# Nanobody mutations against chloroplastic protease Do-like 8

How does a binder grip a surface made largely of loops and short strands, where greasy side chains alternate with glycines and exposed backbone? That is the problem posed by this site on the chloroplastic protease Do-like 8 of flowering plants. All structures and changes in binding described here come from computation, and none has been measured.

Target sequence, possibly a single domain: MSYACQVVRAGLNIEIAPDLIANQLNVRNGALILQVPGNSLAAKAGLLPTTRGFAGNIVLGDIIEAVDGKPVRSKADLYKALDNYNIGDEVRLKIRRGNENMELSIALEEKDS

Starting nanobody: QVQLVESGGGLVQAGGSLRLACIASGRTSSIYEMAWFRQAPGKEREFVAAINWYGRNAYYGESVKGRFTISRDNAKNTVYLQMNRLKPEDTAVYFCAAMMRPRSGGGSGPPDVFWGQGTQVTVSS

Predicted complex (target, then binder):
Amino acid sequence: MSYACQVVRAGLNIEIAPDLIANQLNVRNGALILQVPGNSLAAKAGLLPTTRGFAGNIVLGDIIEAVDGKPVRSKADLYKALDNYNIGDEVRLKIRRGNENMELSIALEEKDS
Amino acid sequence: QVQLVESGGGLVQAGGSLRLACIASGRTSSIYEMAWFRQAPGKEREFVAAINWYGRNAYYGESVKGRFTISRDNAKNTVYLQMNRLKPEDTAVYFCAAMMRPRSGGGSGPPDVFWGQGTQVTVSS
């Protein structure tokens, strides 16, 4: 067998803050997005990364609080919520953006790990 | 891609007030933060104020704290700068700026910044 089947997992192709970092930024609930690659479906769907503002201030990115109604309280909850999905499946994310709640639909991509 | 159009500049006597507006169009859902900068003749562009597009946090340059207030109305894709107690030193071209996610396919580099054409504010004594 010159090649092996790779377990291909569905994901969002985004970088989520480790819990320690999220806590330092006063994000106690949800999965805080740090990075959204420009070529990702997450970028096309309008998910926002965490960045620095004009005054050097931190502008928090989107915080994922649910996937298809399943609550997301942490990075680990997000990954558990996505375990049962396939690449190309569309999920509905509940996010918090600043002081506003909104929902976005996004198709899942191949996750490399 | 976002287009920014400023308005509300003009001539005002010292001690007076003006309110600037900046209307954004295009890819406005990708805006993180909006800001005002100003540039007097022969000087470098100076930060005036910034506001989170989806929050209430606002930030001000030291020379304008307590006199200027930045605000926004996302339904109108507009950011405002209320300028009170104006001084001759506030005379400048005021530029609107938007900080945005890089366009799709451009990689994960730093945020893009887009600028308006500017509006002149002249404060006479």
């Amino acid at each position: 067998m010159s090649y092996a089947c790779q377990v291909v997992r569905a994901g969002l192709n985004i970088e989520i803050a480790p819990d320690l970092i999220a806590n330092q930024l006063n994000v106690r609930n949800g999965a805080l997005i740090l990075q959204v690659p420009g070529n990702s479906l997450a970028a096309k769907a309008g998910l926002l990364p965490t960045t620095r503002g004009f005054a050097g201030n931190i502008v928090l990115g989107d915080i994922i609080e649910a996937v298809d109604g399943k609550p997301v309280r942490s990075k680990a909850d997000l990954y558990k919520a996505l375990d049962n999905y396939n690449i190309g499946d569309e999920v509905r994310l509940k996010i918090r953006r600043g002081n506003e709640n909104m929902e976005l639909s996004i198709a899942l991509e191949e996750k490399d790990s | 891609q976002v287009q920014l159009v400023e308005s509300g500049g003009g001539l005002v006597q010292a001690g007076g007030s003006l309110r600037l507006a900046c209307i954004a169009s295009g890819r406005t859902s990708s805006i993180y933060e909006m800001a005002w900068f100003r540039q007097a003749p022969g000087k470098e562009r100076e930060f005036v104020a910034a506001i989170n597009w989806y929050g209430r946090n606002a930030y001000y340059g030291e020379s304008v704290k307590g006199r200027f207030t930045i605000s926004r109305d996302n339904a109108k894709n507009t950011v405002y700068l209320q300028m009170n107690r104006l001084k001759p030193e506030d005379t400048a071209v005021y530029f609107c700026a938007a900080m945005m996610r890089p366009r799709s396919g451009g990689g994960s580099g730093p945020p893009d910044v887009f600028w308006g054409q500017g509006t002149q504010v002249t404060v006479s004594s």

Residues are numbered sequentially along each chain, without antibody-specific numbering. Each mutant is compared with the parent sequence, the best design up to that point.

## 1. R103N

The binder's R103, in CDR3, only grazes target G38. R103N is predicted to be neutral for binding. Asparagine finds no lasting contact, which suggests that the arginine contributes little. The parent sequence is unchanged.

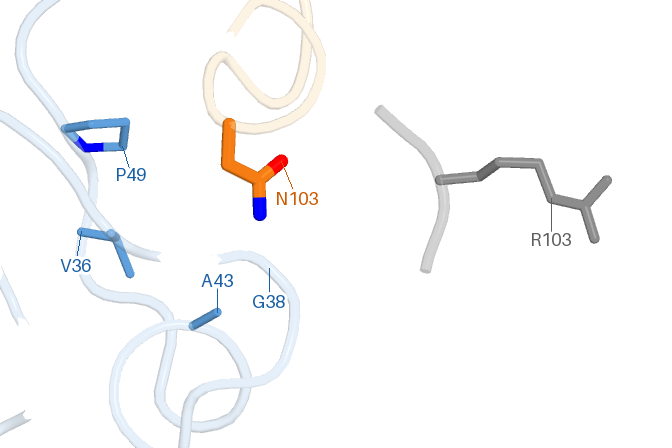
R103N near target V36, G38, A43 and P49, with the old binder overlaid on the new pose (old side chain gray, new orange, target blue). In every panel, a dashed line is a polar contact in that particular model; only those that persist from model to model count as bonds in the text.

## 2. Y54D

In CDR2, binder Y54 rests against target L48 and R97 and forms a backbone hydrogen bond with target N99. Against the parent sequence, the mutant's predicted binding is worse, and it is dropped. Aspartate only skims target G98 and N99, and binder R101 ends up near the like-charged target R97. A short carboxylate probably cannot replace the ring's broad nonpolar face.

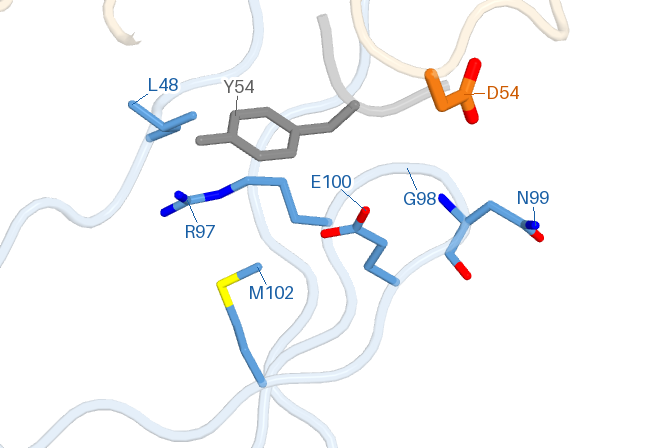
Y54D with target L48, R97, G98 and N99.

## 3. Y32P and Y54F

Binder Y32, in CDR1, lies on target L48, P49 and T51, while binder Y54 covers target L48 and R97. For this pair, the computed verdict is unfavorable, so neither is kept. The proline meets target V59, and the phenylalanine shifts to target L60 and G98. Both original sets of contacts disappear, and neither mutation can be blamed alone.

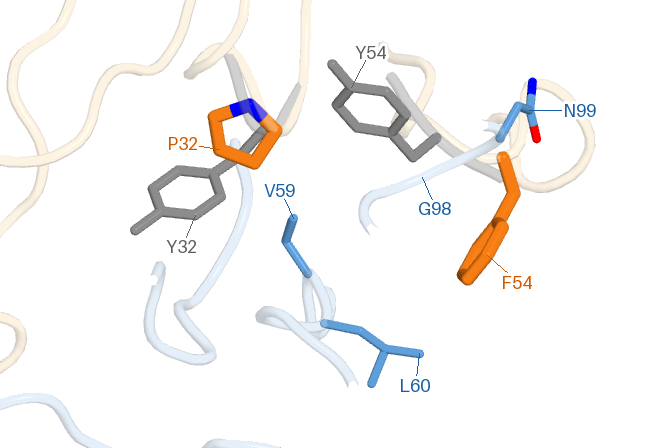
Y32P and Y54F near target V59, L60, G98 and N99, with the old binder overlaid on the new pose.

## 4. A35I

Binder A35 is among the residues surrounding target F54. A35I is predicted to be strongly unfavorable and is discarded. The mutant cannot be placed on the target with confidence, so its contacts are unknown. Plausibly, the branched side chain fills space that the target's ring needs.

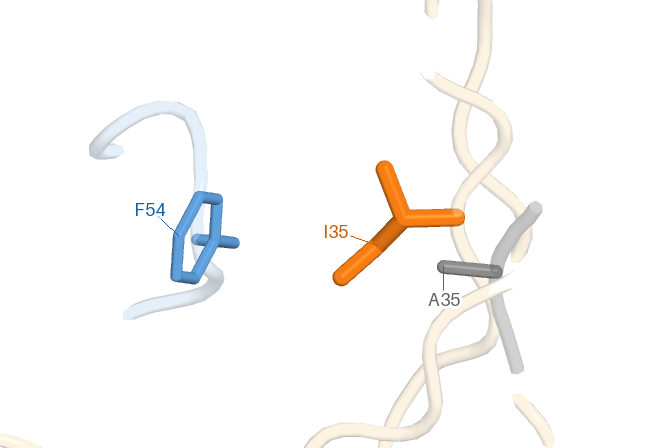
A35I beside target F54.

## 5. G105F

Binder G105, in CDR3, brushes target G38. Modelled binding of G105F is about equal to that of the parent sequence, which stays. The ring makes only glancing contact with target G38 and N39, apparently burying too little surface to matter.

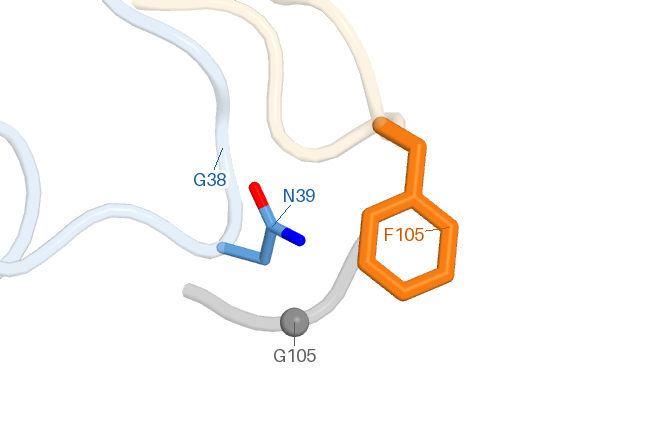
G105F near target G38 and N39, with the old binder overlaid on the new pose.

## 6. E33Q and Y59N

Binder E33 lies against target G53 and F54, hydrogen-bonding to the F54 backbone and to N57. Binder Y59 leans on target A55 and N57. The predicted verdict on the double mutant is unfavorable, and it is set aside.

Glutamine keeps the backbone bond but loses target N57, which bonds to the new asparagine instead. Binder A50 also leaves target F54, and binder Y54 loses its backbone bond. The rearranged network may fit less well, though the mutations' effects cannot be separated.

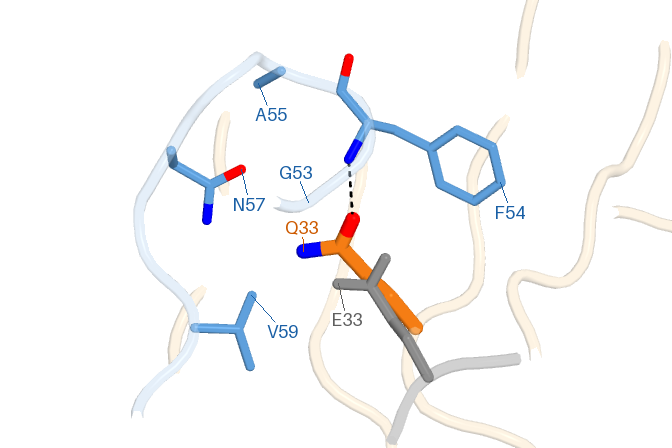
E33Q with target G53, F54, A55, N57 and V59.

## 7. G107K

Binder G107, in CDR3, has no stable contact with the target. G107K is expected to be neutral for binding and is not adopted. Lysine finds no partner either and probably stays in solvent.

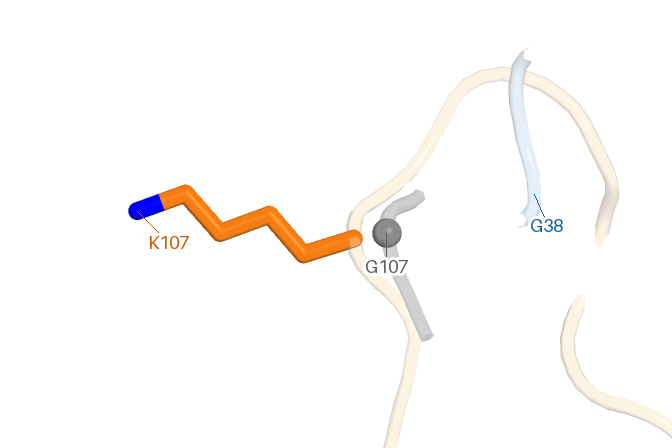
G107K with target G38.

## 8. Y32W

This mutation enlarges the binder ring that sits on target L48, P49 and T51. Predicted binding is worse than for the parent sequence, which is retained. Tryptophan keeps target L48 and reaches V59 but gives up T51 and P49, the latter now touched by binder P102. The bulkier ring may be unable to settle where tyrosine does.

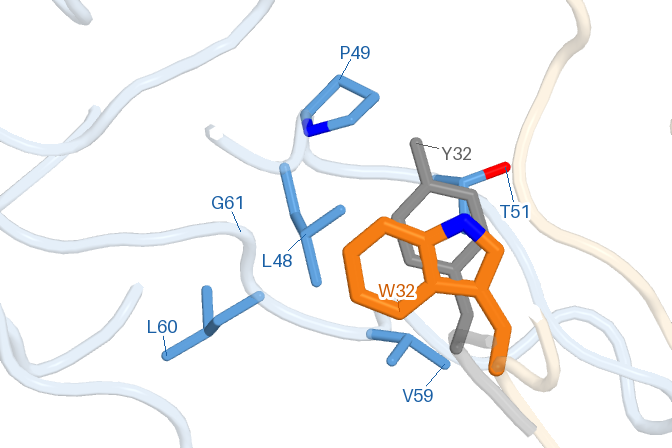
Y32W with target L48, P49, T51 and V59.

## 9. R101Y

Binder R101, in CDR3, hydrogen-bonds to the backbone of target A43 and lies against target G46. For R101Y, the computed verdict is favorable, and this mutant becomes the parent sequence.

The new tyrosine takes over target L48 and P49 from binder Y32, which now bonds to the backbone of target R52. An aromatic ring likely suits this nonpolar patch well enough to outweigh losing the arginine's bond and the contact of binder A50 with target F54.

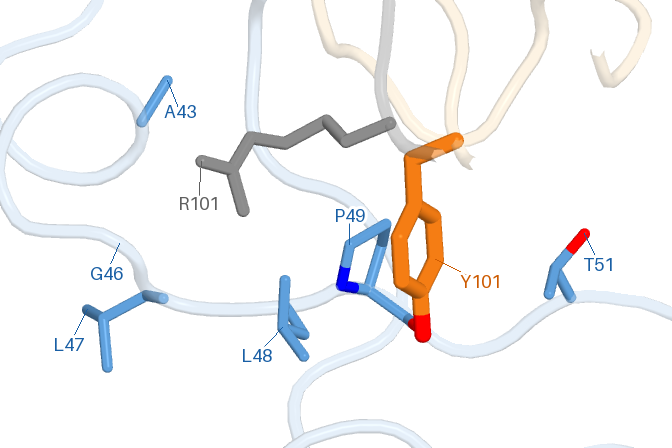
R101Y with target A43, G46, L48, P49 and T51.

## 10. Y32S

Binder Y32 now contacts target T51 and V59, besides bonding to the R52 backbone. Y32S is predicted to be favorable and joins R101Y in the parent sequence.

Serine itself hardly reaches the target, but binder E33 gains target V59, binder A50 regains target F54, and binder P102 meets target P49. With binder Y101 covering the nonpolar patch, removing a neighboring ring may let the loops sit closer. Serine is untested without Y101.

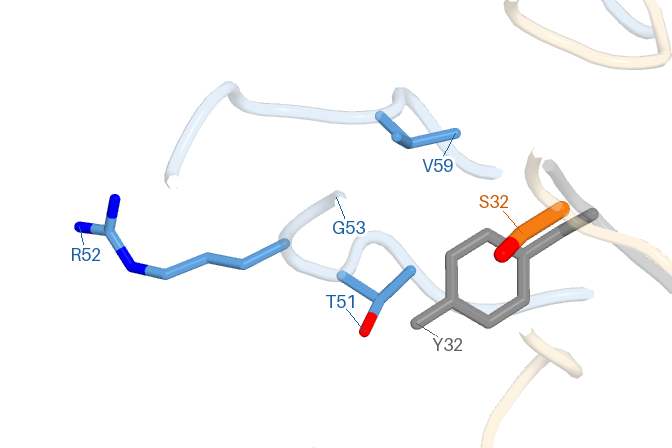
Y32S with target T51, R52, G53 and V59.

## 11. R103Y and G105P

Binder R103 still grazes target G38, and binder G105 now forms a backbone hydrogen bond with target V36. Set against the parent sequence, the double mutant has better predicted binding, and both mutations are carried forward.

The tyrosine nestles among target V36, G38, A43 and P49 and bonds to the L47 backbone. Proline, which has no amide hydrogen, only brushes target G38, and binder S104 takes over the bond to V36. Binder Y54 loses its backbone bond, and binder P102 leaves target P49. Burying the ring and stiffening the loop could both help, but neither mutation is tested alone.

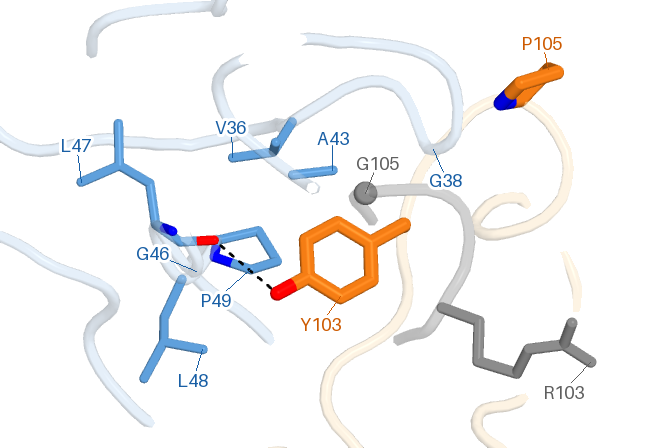
R103Y and G105P with target V36, G38, A43, L47 and P49.

## 12. Y54G

Binder Y54 still lies across target L48 and R97. The modelled verdict on Y54G is strongly unfavorable, so the tyrosine stays. Glycine only skims target R97, G98 and N99, and binder R56 loses its contact with target N99. Removing the side chain probably uncovers the leucine and loosens CDR2.

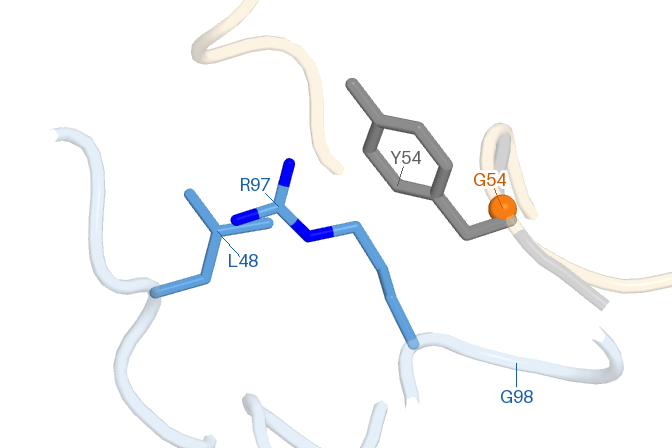
Y54G with target L48, R97 and G98.

## 13. Y54V and G55A

These mutations replace binder Y54, on target L48 and R97, and binder G55, which lightly touches target G98 and N99. Together they are predicted to be unfavorable and are not kept.

Valine holds target R97 but misses L48, and alanine makes no lasting contact. Binder E33 also loses target V59, and binder R56 loses target N99. Valine may be too short, although the alanine could share responsibility.

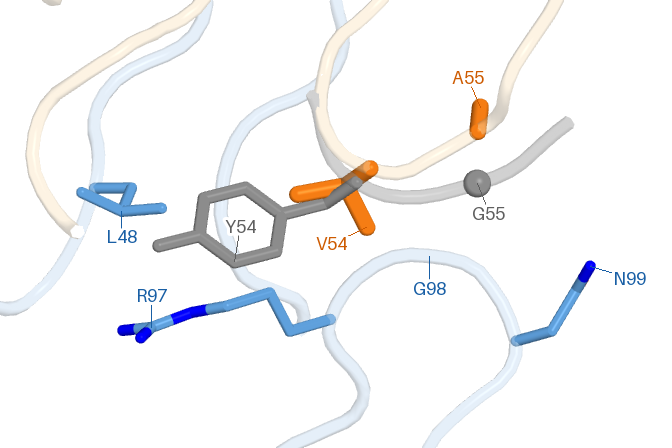
Y54V and G55A with target L48, R97, G98 and N99.

## 14. Y103F

Binder Y103 sits among target V36, G38, A43 and P49, bonded to the L47 backbone. Computed binding of Y103F is roughly equivalent to that of the parent sequence, which remains in place. Phenylalanine loses the hydrogen bond but keeps the packing, suggesting that the ring matters more than the hydroxyl.

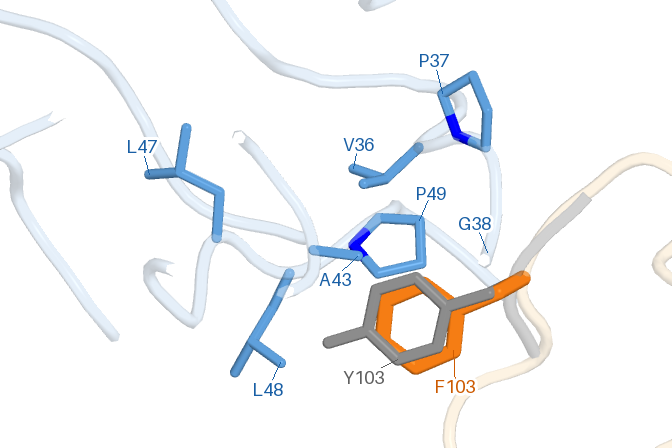
Y103F with target V36, G38, A43, L47 and P49.

## 15. M99F

Binder M99, in CDR3, lies along target G53 and F54. For M99F, the predicted verdict is unfavorable, and methionine is retained. The ring touches target F54 but loses G53, and a new bond from binder S104 to target Q35 does not compensate. Flexible methionine probably follows this loop more closely.

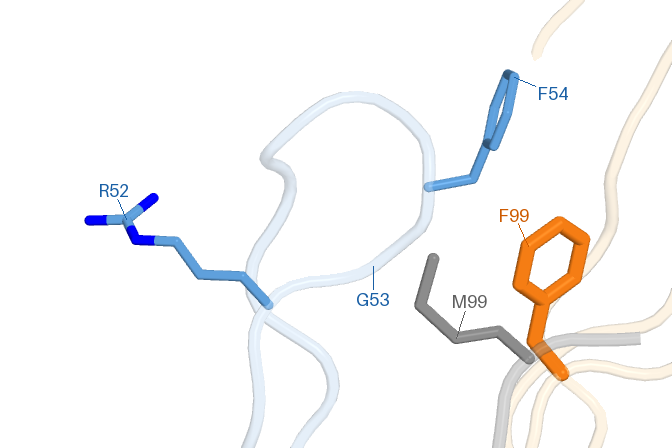
M99F with target R52, G53 and F54.

## 16. E33L

Binder E33 contacts target G53, F54 and V59 and hydrogen-bonds to N57 and the F54 backbone. E33L is predicted to be strongly unfavorable and is rejected.

Leucine still touches target G53 and F54 but cannot make either bond. Binder N52 picks up target V59 and binder Y59 bonds to target N57, while binder A50, R56 and Y59 each lose packing. The likely cost is covering a target backbone group without giving it a polar partner.

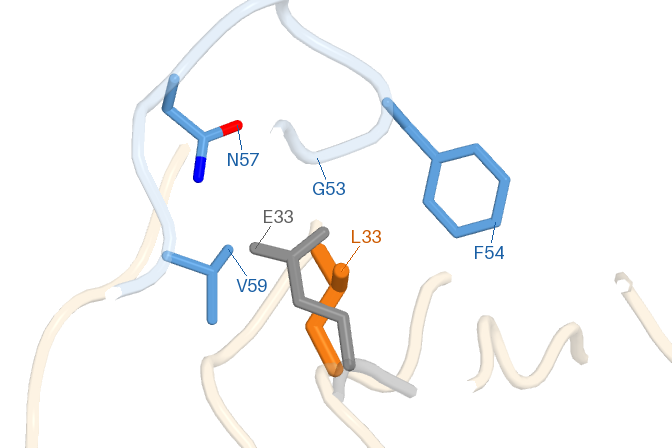
E33L with target G53, F54, N57 and V59.

## What this target wants from a binder

The best design is mutant 11, carrying Y32S, R101Y, R103Y and G105P. Its interface is modelled with confidence, and its predicted binding is far better than that of the starting nanobody.

Final sequence: QVQLVESGGGLVQAGGSLRLACIASGRTSSISEMAWFRQAPGKEREFVAAINWYGRNAYYGESVKGRFTISRDNAKNTVYLQMNRLKPEDTAVYFCAAMMYPYSPGGSGPPDVFWGQGTQVTVSS

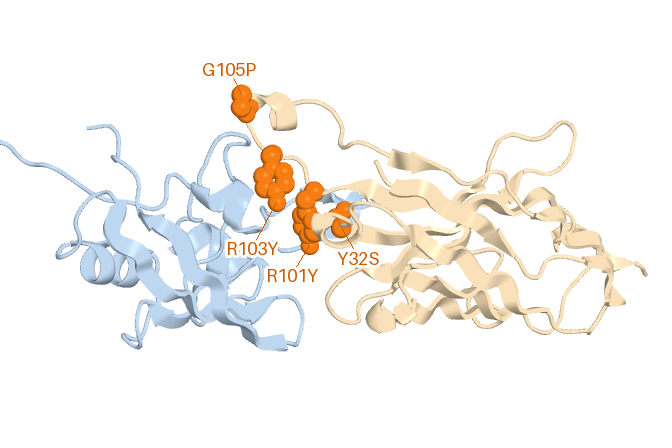
The final complex, with the target pale blue, the binder pale orange and side chains that differ from the start as orange spheres.

The predictions favor a snug pocket for target F54, lined by binder A35, F37, F47, A50, A97, M99 and V113. Within it, they prefer a small residue at 35 and flexible methionine at 99. At the rim, they favor binder E33 as a hydrogen-bond partner for target N57 and the F54 backbone.

The neighboring nonpolar surface appears to want aromatic rings: binder Y54 on target L48 and R97, binder Y101 on target L48 and P49, and tyrosine or phenylalanine at binder 103, between target V36 and P49. The last is tested only alongside binder P105. With Y101 present, small serine is preferred at binder 32.

The predictions argue against crowding the pocket, putting tryptophan at binder 32, shrinking binder 54 or making binder 33 nonpolar. Side chains that scarcely reach the target, such as phenylalanine at binder 105 or lysine at 107, offer no predicted gain.